Client: The target is an archaeal YgiT-type zinc finger: MKPGLCQFCKGTMKEGKTEFIAHVRDQVIVIKDIPAFVCERCGEAWFSYETSEKIDKVMQDVHAGTICVRPLAAGEIELPA
The starting antibody Fv is: VH: EVQLVQSGAEVKKPGSSVKVSCKASGGIFNLRAMSWVRQAPGQGLEWMGVIRPIDGTTNYAQKFQGRVTITADESTSTAYMELSSLRSEDTAVYYCARVPPFTNYNLIDYWGQGTLVTVSS VL: NFMLTQPHSVSESPGKTVTISCTRSSGDIGDNYVQWYQQRPGSAPTTVIYENDKRFSGVPDRFSGSIDSSSNSASLTISGLKTEDEADYYCQSSESDTEHAVFGGGTKLTVL

Predicted starting complex, target first:
């Protein structure tokens, strides 16, 4: 089974890896190495049902504070006035 | 537990509008999409459209383009379907139907209980 | 646009096997996932098969799905039929360009 073309740019969708980034309260959460179909041209991704449910469960645990996250180094910059 | 609870049955006159609500529980509301599917008496299932609440993107079946508006309210975890210019052939049970996060092939994992809308003069 | 054609009705005896077909009128059946939904009388539909051949949570293993490129069709097969399997069954796929969902016309399964 192969997915169709990318809905945004009509590029070829290929099996690959992607990441999901979300803001939860005062944190930026990154879920990395997610199996996905990824557009070769624009990088849009979509997931199988099983992967989609795993992401949803991880995000529920993040919101509840019941999952340990590994700290990442990040910088925050406010745009100067 | 996943639940999709819809508003109650409605009786409408031709030419009016109806707005059906669907309150979702279970999972993160904004990560999913919500589809709407209707079923006229004795007939099959008919897809109407879908909304992705995270960015408000909608996709409507051609038949309903211009008459249907699907919206979502994250603060109440509720999706809405409004159908305008009602005709007797719009008499049907209207279902909300949940789509898993970031799947683009219209899988429905859970269905609401349905809302009967009767259009009669 | 395309249509998904199902038989209007099928019937079979308890313990036997039935296959419900779902034929796509244009485009390749293998290019878009096929789902199957069950609807018992007076109830909302429930999901039985997704991604062509995967059983949804709680669905007995006597339900199976498949696709066949040569006939451009999908099939739902129910073995060991039970009276509770009596329901309407709908296949569903998508239009590649618009991503619109399309349902088949539905099949009434009677278990005699």
Where do they meet?

Consultant: I use H: and L: for the heavy and light chains, each numbered sequentially, and leave target residues unprefixed. H:I28, H:L31 and H:F102 cover a hydrophobic patch including F20, F47 and M59, while H:R32 forms salt bridges with E53 and D56. Both chains surround Y49, whose backbone hydrogen-bonds to H:Y105 and L:E51. All structures, gains, losses and neutral effects here are computed, not measured.

Client: What does H:G27K + H:D109Q + L:Y33I do?

Consultant: It ranks worse than the start, which remains the working design. H:D109 lies against Y49, close to the like-charged E53, and L:Y33 contacts M1. Glutamine removes the aspartate's charge, but no reliable pose emerges to show the consequences.

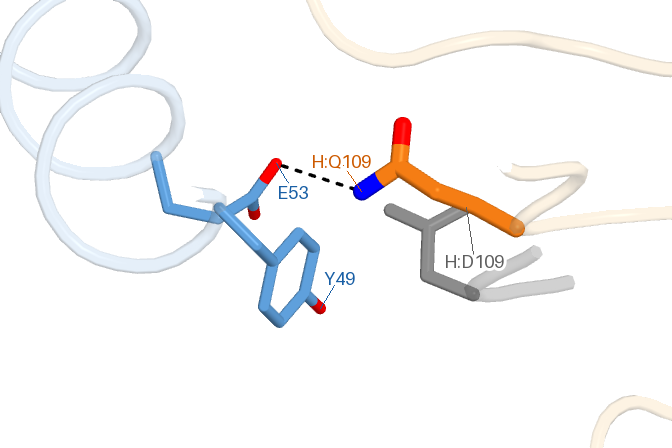
H:D109Q beside Y49 and E53, with the old side chain gray, the new one orange and target residues blue. Throughout, dashed lines are the polar contacts of just the one model drawn; the description keeps to bonds found in a majority of the models.

Client: And H:F102Y + H:Y105M + L:N32P?

Consultant: This is predicted to be deleterious. H:F102 rests against F20 and F47, where an added hydroxyl may be awkward, and methionine lacks the hydroxyl that H:Y105 offers the Y49 backbone. The new contacts are uncertain.

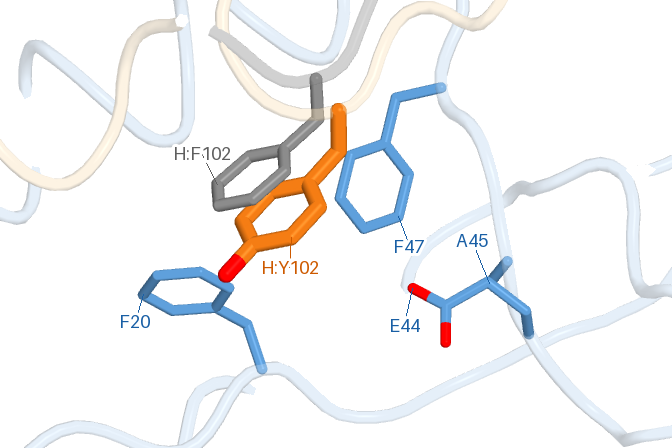
H:F102Y with F20, E44, A45 and F47.

Client: How about H:F102G + H:T103S + H:D109I + L:Y33F?

Consultant: The modelled interaction gets weaker. Glycine removes the ring that meets F20 and F47, plausibly leaving them uncovered, though without a dependable structure I cannot single it out.

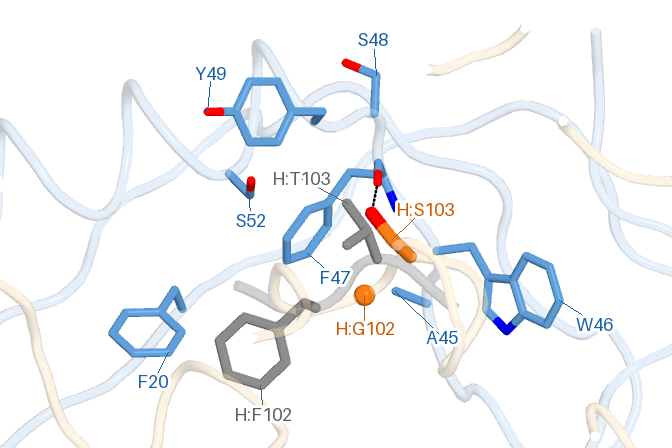
H:F102G + H:T103S near F20, W46, F47 and S52.

Client: What happens with H:G27N + H:D109L + L:D97E?

Consultant: It is a poorer predicted binder. H:G27 and L:D97 only graze the target, so the change beside Y49 is a possible cause, but the new arrangement is unresolved.

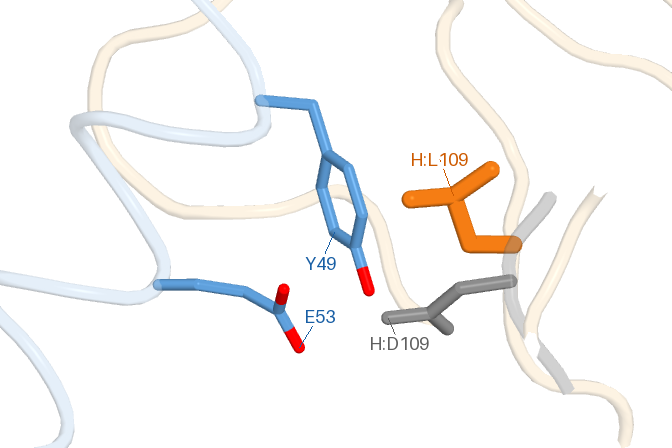
H:D109L beside Y49 and E53.

Client: And H:R32A + H:F102W + L:Y33I?

Consultant: That is predicted to be damaging. Alanine cannot keep the salt bridges to E53 and D56, and tryptophan may crowd F20 and F47. Both are inferences from the old contacts, as the new pose is unreliable.

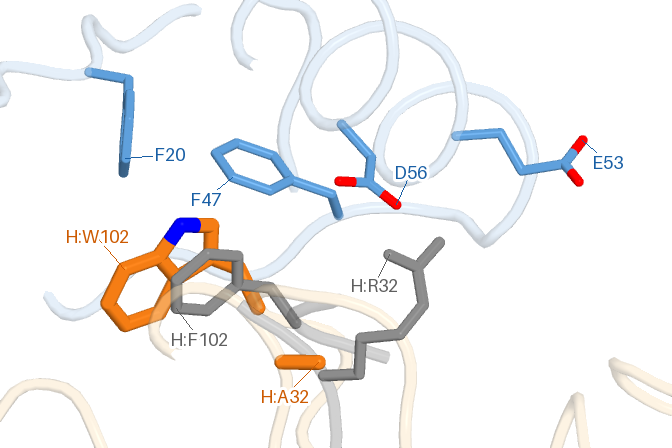
H:F102W + H:R32A with F20, F47, E53 and D56.

Client: What about H:D109E + L:Y33V + L:E51R?

Consultant: It ranks far worse. Arginine might seem to suit the nearby acidic E50, but L:E51 accepts a hydrogen bond from the Y49 backbone, a role arginine's side chain cannot fill. That loss may matter, although no trustworthy pose confirms it.

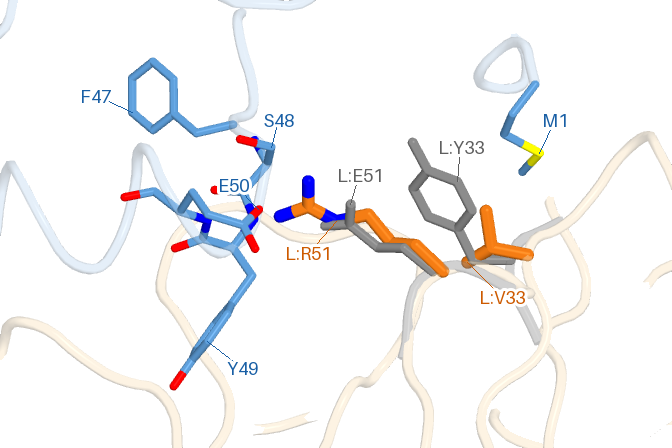
L:E51R + L:Y33V laid onto the earlier pose, near M1, Y49 and E50.

Client: How does H:L31F + H:F102L + H:N104W fare?

Consultant: It ranks worse. H:W104 reaches beyond W46 to residues including K2, P3 and F37. However, H:L102 loses F20, H:F31 trades M59 for I55 and D56, and H:I28 loses its backbone hydrogen bond to D56. The tryptophan's wider reach apparently fails to compensate.

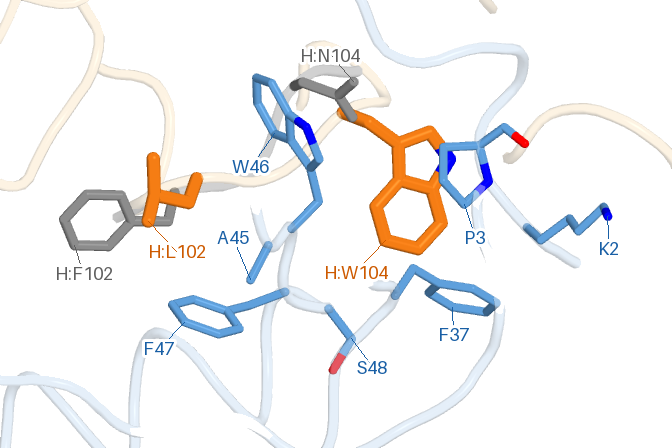
H:N104W + H:F102L among K2, P3, F37, W46 and F47.

Client: And H:R98Y + H:P100L + H:Y105F + H:L107M?

Consultant: The modelled interaction weakens. H:P100, H:Y105 and H:L107 all engage Y49, and H:R98 sits near E53. Reshaping so much of CDR-H3 together may disturb the fit, but the resulting geometry is unclear.

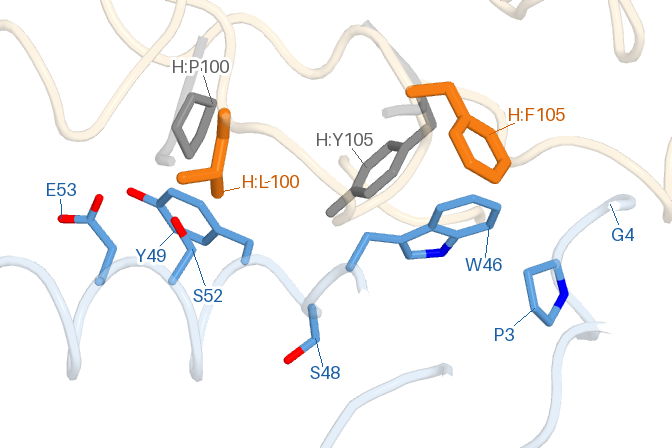
H:P100L + H:Y105F overlaid on the earlier pose, with W46, Y49, S52 and E53.

Client: What comes of H:L31R + H:P100A + H:D109N?

Consultant: It is predicted to be strongly deleterious. H:L31 lies against F20 and M59, a nonpolar setting likely to disfavor arginine, and the other replacements both alter neighbors of Y49. No convincing pose is available to separate these effects.

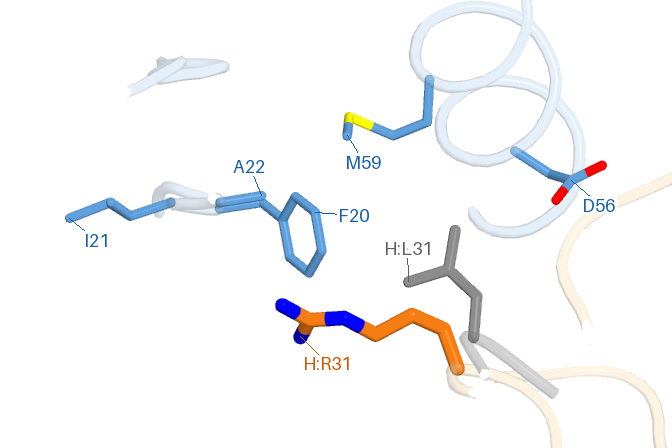
H:L31R placed on the earlier pose, near F20, D56 and M59.

Client: What is the effect of L:Y33I + L:E51R + L:K54F + L:F56Y?

Consultant: The modelled interaction gets much weaker, so the start is still the working design. In CDR-L2, L:E51 accepts the Y49 backbone hydrogen bond, L:K54 forms a salt bridge with E50, and L:F56 rests against Y49. Arginine cannot accept that bond and phenylalanine has no charge to pair with E50, so both polar links may be lost, while L:Y33I removes the ring beside M1. The new pose is too doubtful to confirm this.

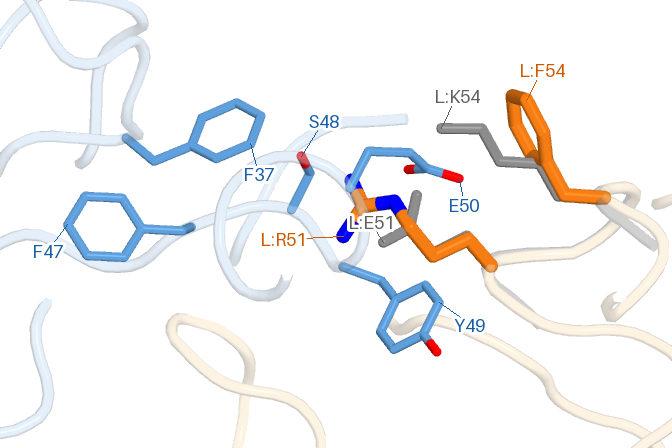
L:E51R + L:K54F superimposed on the earlier pose, near S48, Y49 and E50.

Client: And H:P101A + H:Y105D + H:L107I?

Consultant: This ranks better and becomes the working design. H:A101 and H:D105 give up hydrogen bonds to S52 and Y49, while H:I107 stays against Y49. Elsewhere, H:L31 gains I55 and D56, and H:R98 forms a salt bridge with E53. The benefit may therefore be indirect, through the CDR-H3 loop settling differently.

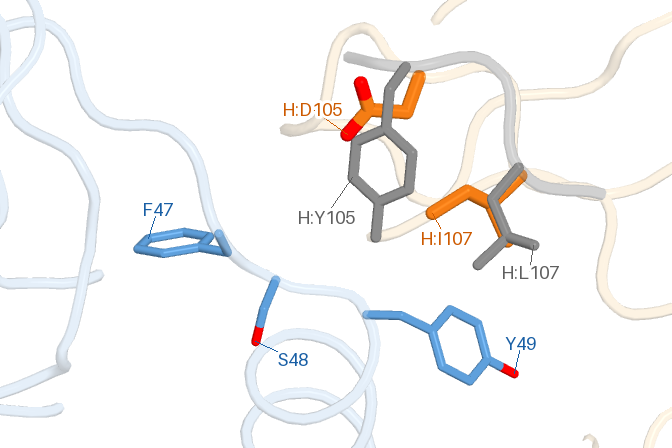
H:Y105D + H:L107I with F47, S48 and Y49.

Client: From there, what does H:F102V + H:I107D + L:E51K + L:D97N do?

Consultant: It gives a much poorer predicted binder. Valine offers F20 and F47 less surface, aspartate puts charge beside the Y49 ring, and lysine cannot accept the Y49 backbone hydrogen bond. Any could contribute, since the new complex is poorly defined.

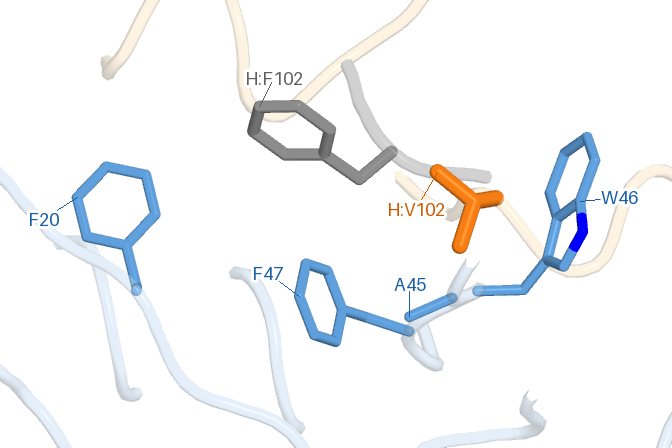
H:F102V with F20, A45, W46 and F47.

Client: How about H:P100G + H:F102I + L:Y33F + L:N52D?

Consultant: The set is predicted to be beneficial and is carried into the working design. H:I102 leaves F20 and the backbone bond with F47, but nestles against F47, S52 and I55, with a backbone hydrogen bond to S52. L:F33 shifts from M1 to K2 and W46, and L:D52, at a previously idle position, forms a salt bridge with K2.

H:R32 also gains S52, and H:R98 gains D56. These additions seem to outweigh H:G100 and H:I107 loosening from Y49 and H:N104 leaving W46, though no single replacement can take the credit.

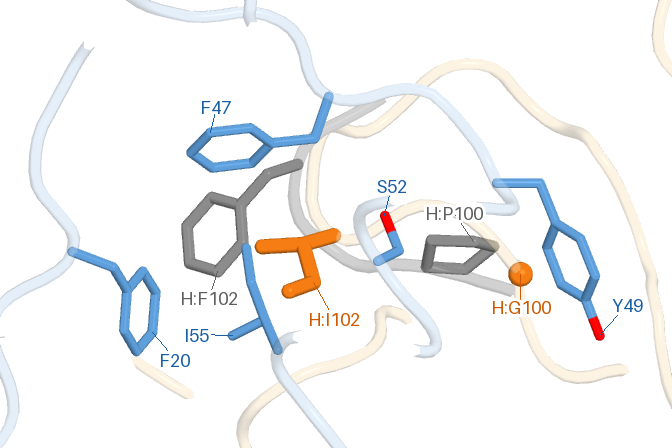
H:F102I + H:P100G among F20, F47, Y49, S52 and I55.

Client: And H:D105L + L:S94Y + L:S96D?

Consultant: It is predicted to be neutral, so the working design stands. H:L105 loses the hydrogen bond that H:D105 now makes to W46, while L:D96 gains a backbone bond to K10 and L:Y94 only brushes Q7. H:N104 exchanges Q7 for W46 and F47. The trades appear to cancel.

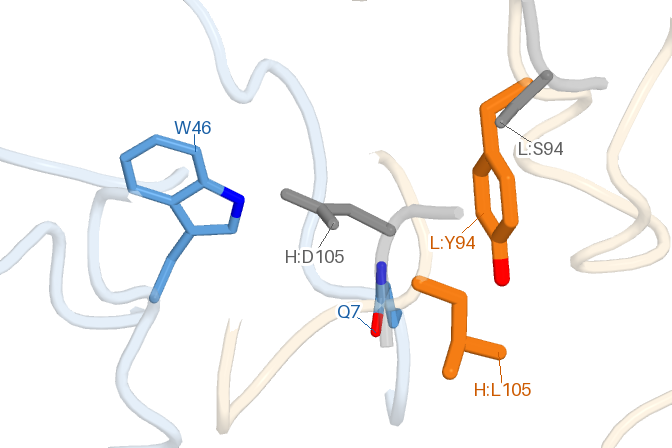
H:D105L + L:S94Y beside Q7 and W46.

Client: What about H:R98F + L:V34I + L:F56D + L:S96F?

Consultant: The modelled interaction gets far weaker. Phenylalanine cannot reproduce the H:R98 salt bridges to E53 and D56, and L:F56D swaps a ring against Y49 for a charge. These are plausible costs, though the pose is too uncertain to check.

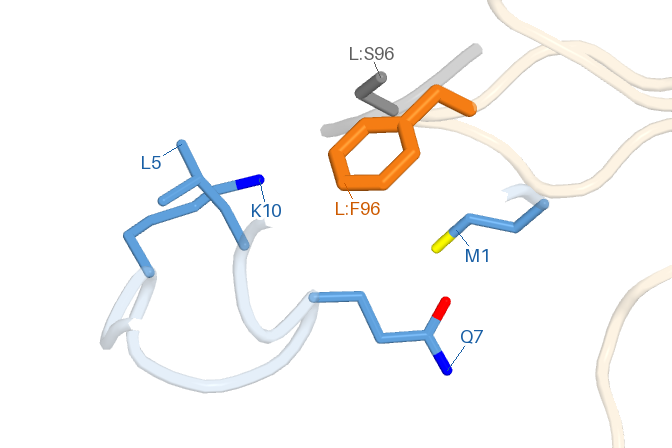
L:S96F near M1, L5, Q7 and K10.

Client: How does H:R32T + L:N32Y + L:Y50I + L:E51N rank?

Consultant: Far worse. Threonine is short and uncharged, so it probably forfeits the H:R32 network with S52, E53 and D56. L:Y50 and L:E51 both hold Y49, and where their replacements sit is unresolved.

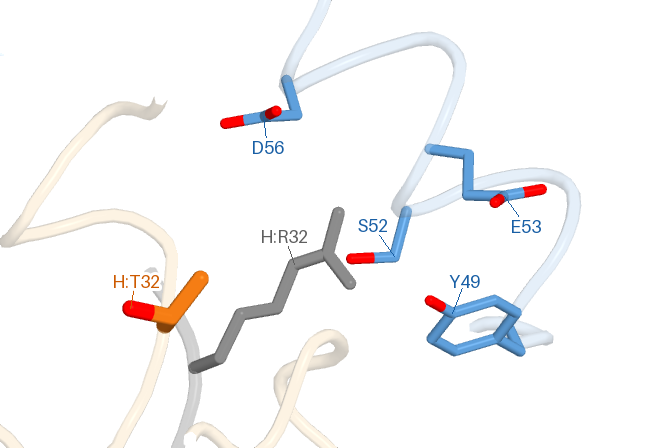
H:R32T with Y49, S52, E53 and D56.

Client: And H:I102T + L:D31N + L:F56Y + L:D97Y?

Consultant: It is predicted to be damaging. H:T102 keeps the backbone bond to S52 but loses the close fit with F47, S52 and I55, as might be expected of a smaller, polar side chain. L:Y97 touches K10 without the former salt bridge, and H:N104 loses its bond to Q7. Contacts at the other two positions hardly change.

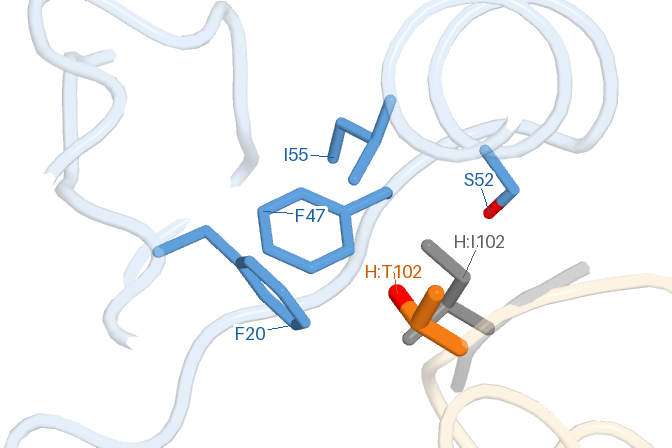
H:I102T with F20, F47, S52 and I55.

Client: Which design is best overall?

Consultant: The one carrying H:P101A + H:Y105D + H:L107I and H:P100G + H:F102I + L:Y33F + L:N52D. It ranks far better than the start, with moderate confidence in its predicted interface. Its sequence is: VH: EVQLVQSGAEVKKPGSSVKVSCKASGGIFNLRAMSWVRQAPGQGLEWMGVIRPIDGTTNYAQKFQGRVTITADESTSTAYMELSSLRSEDTAVYYCARVGAITNDNIIDYWGQGTLVTVSS VL: NFMLTQPHSVSESPGKTVTISCTRSSGDIGDNFVQWYQQRPGSAPTTVIYEDDKRFSGVPDRFSGSIDSSSNSASLTISGLKTEDEADYYCQSSESDTEHAVFGGGTKLTVL

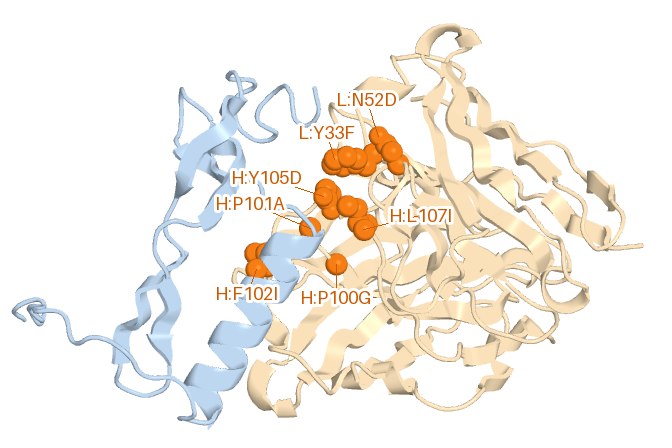
The final complex, with the target pale blue, the binder pale orange and side chains that differ from the start as orange spheres.

Client: What does this target want from a binder?

Consultant: The predictions favor complementary charges around a hydrophobic center. Arginines at H:32 and H:98 face E53 and D56, while aspartates at L:52 and L:97 meet K2 and K10. Nonpolar H:I28, H:L31 and H:I102 cover M59, F20, F47 and I55, and L:F33 lies against K2 and W46. Y49 is held by the aromatic L:Y50 and L:F56, with hydrogen bonds from the acidic L:E51 and H:D109.

They disfavor designs that remove those arginines, put charge at H:31 or L:56, or make H:102 tiny or polar. Nearby like charge is also a poor reason to discard an acid: every design replacing H:D109 ranks worse, and every one replacing L:E51 far worse. Because the replacements always come in groups, each preference remains an inference.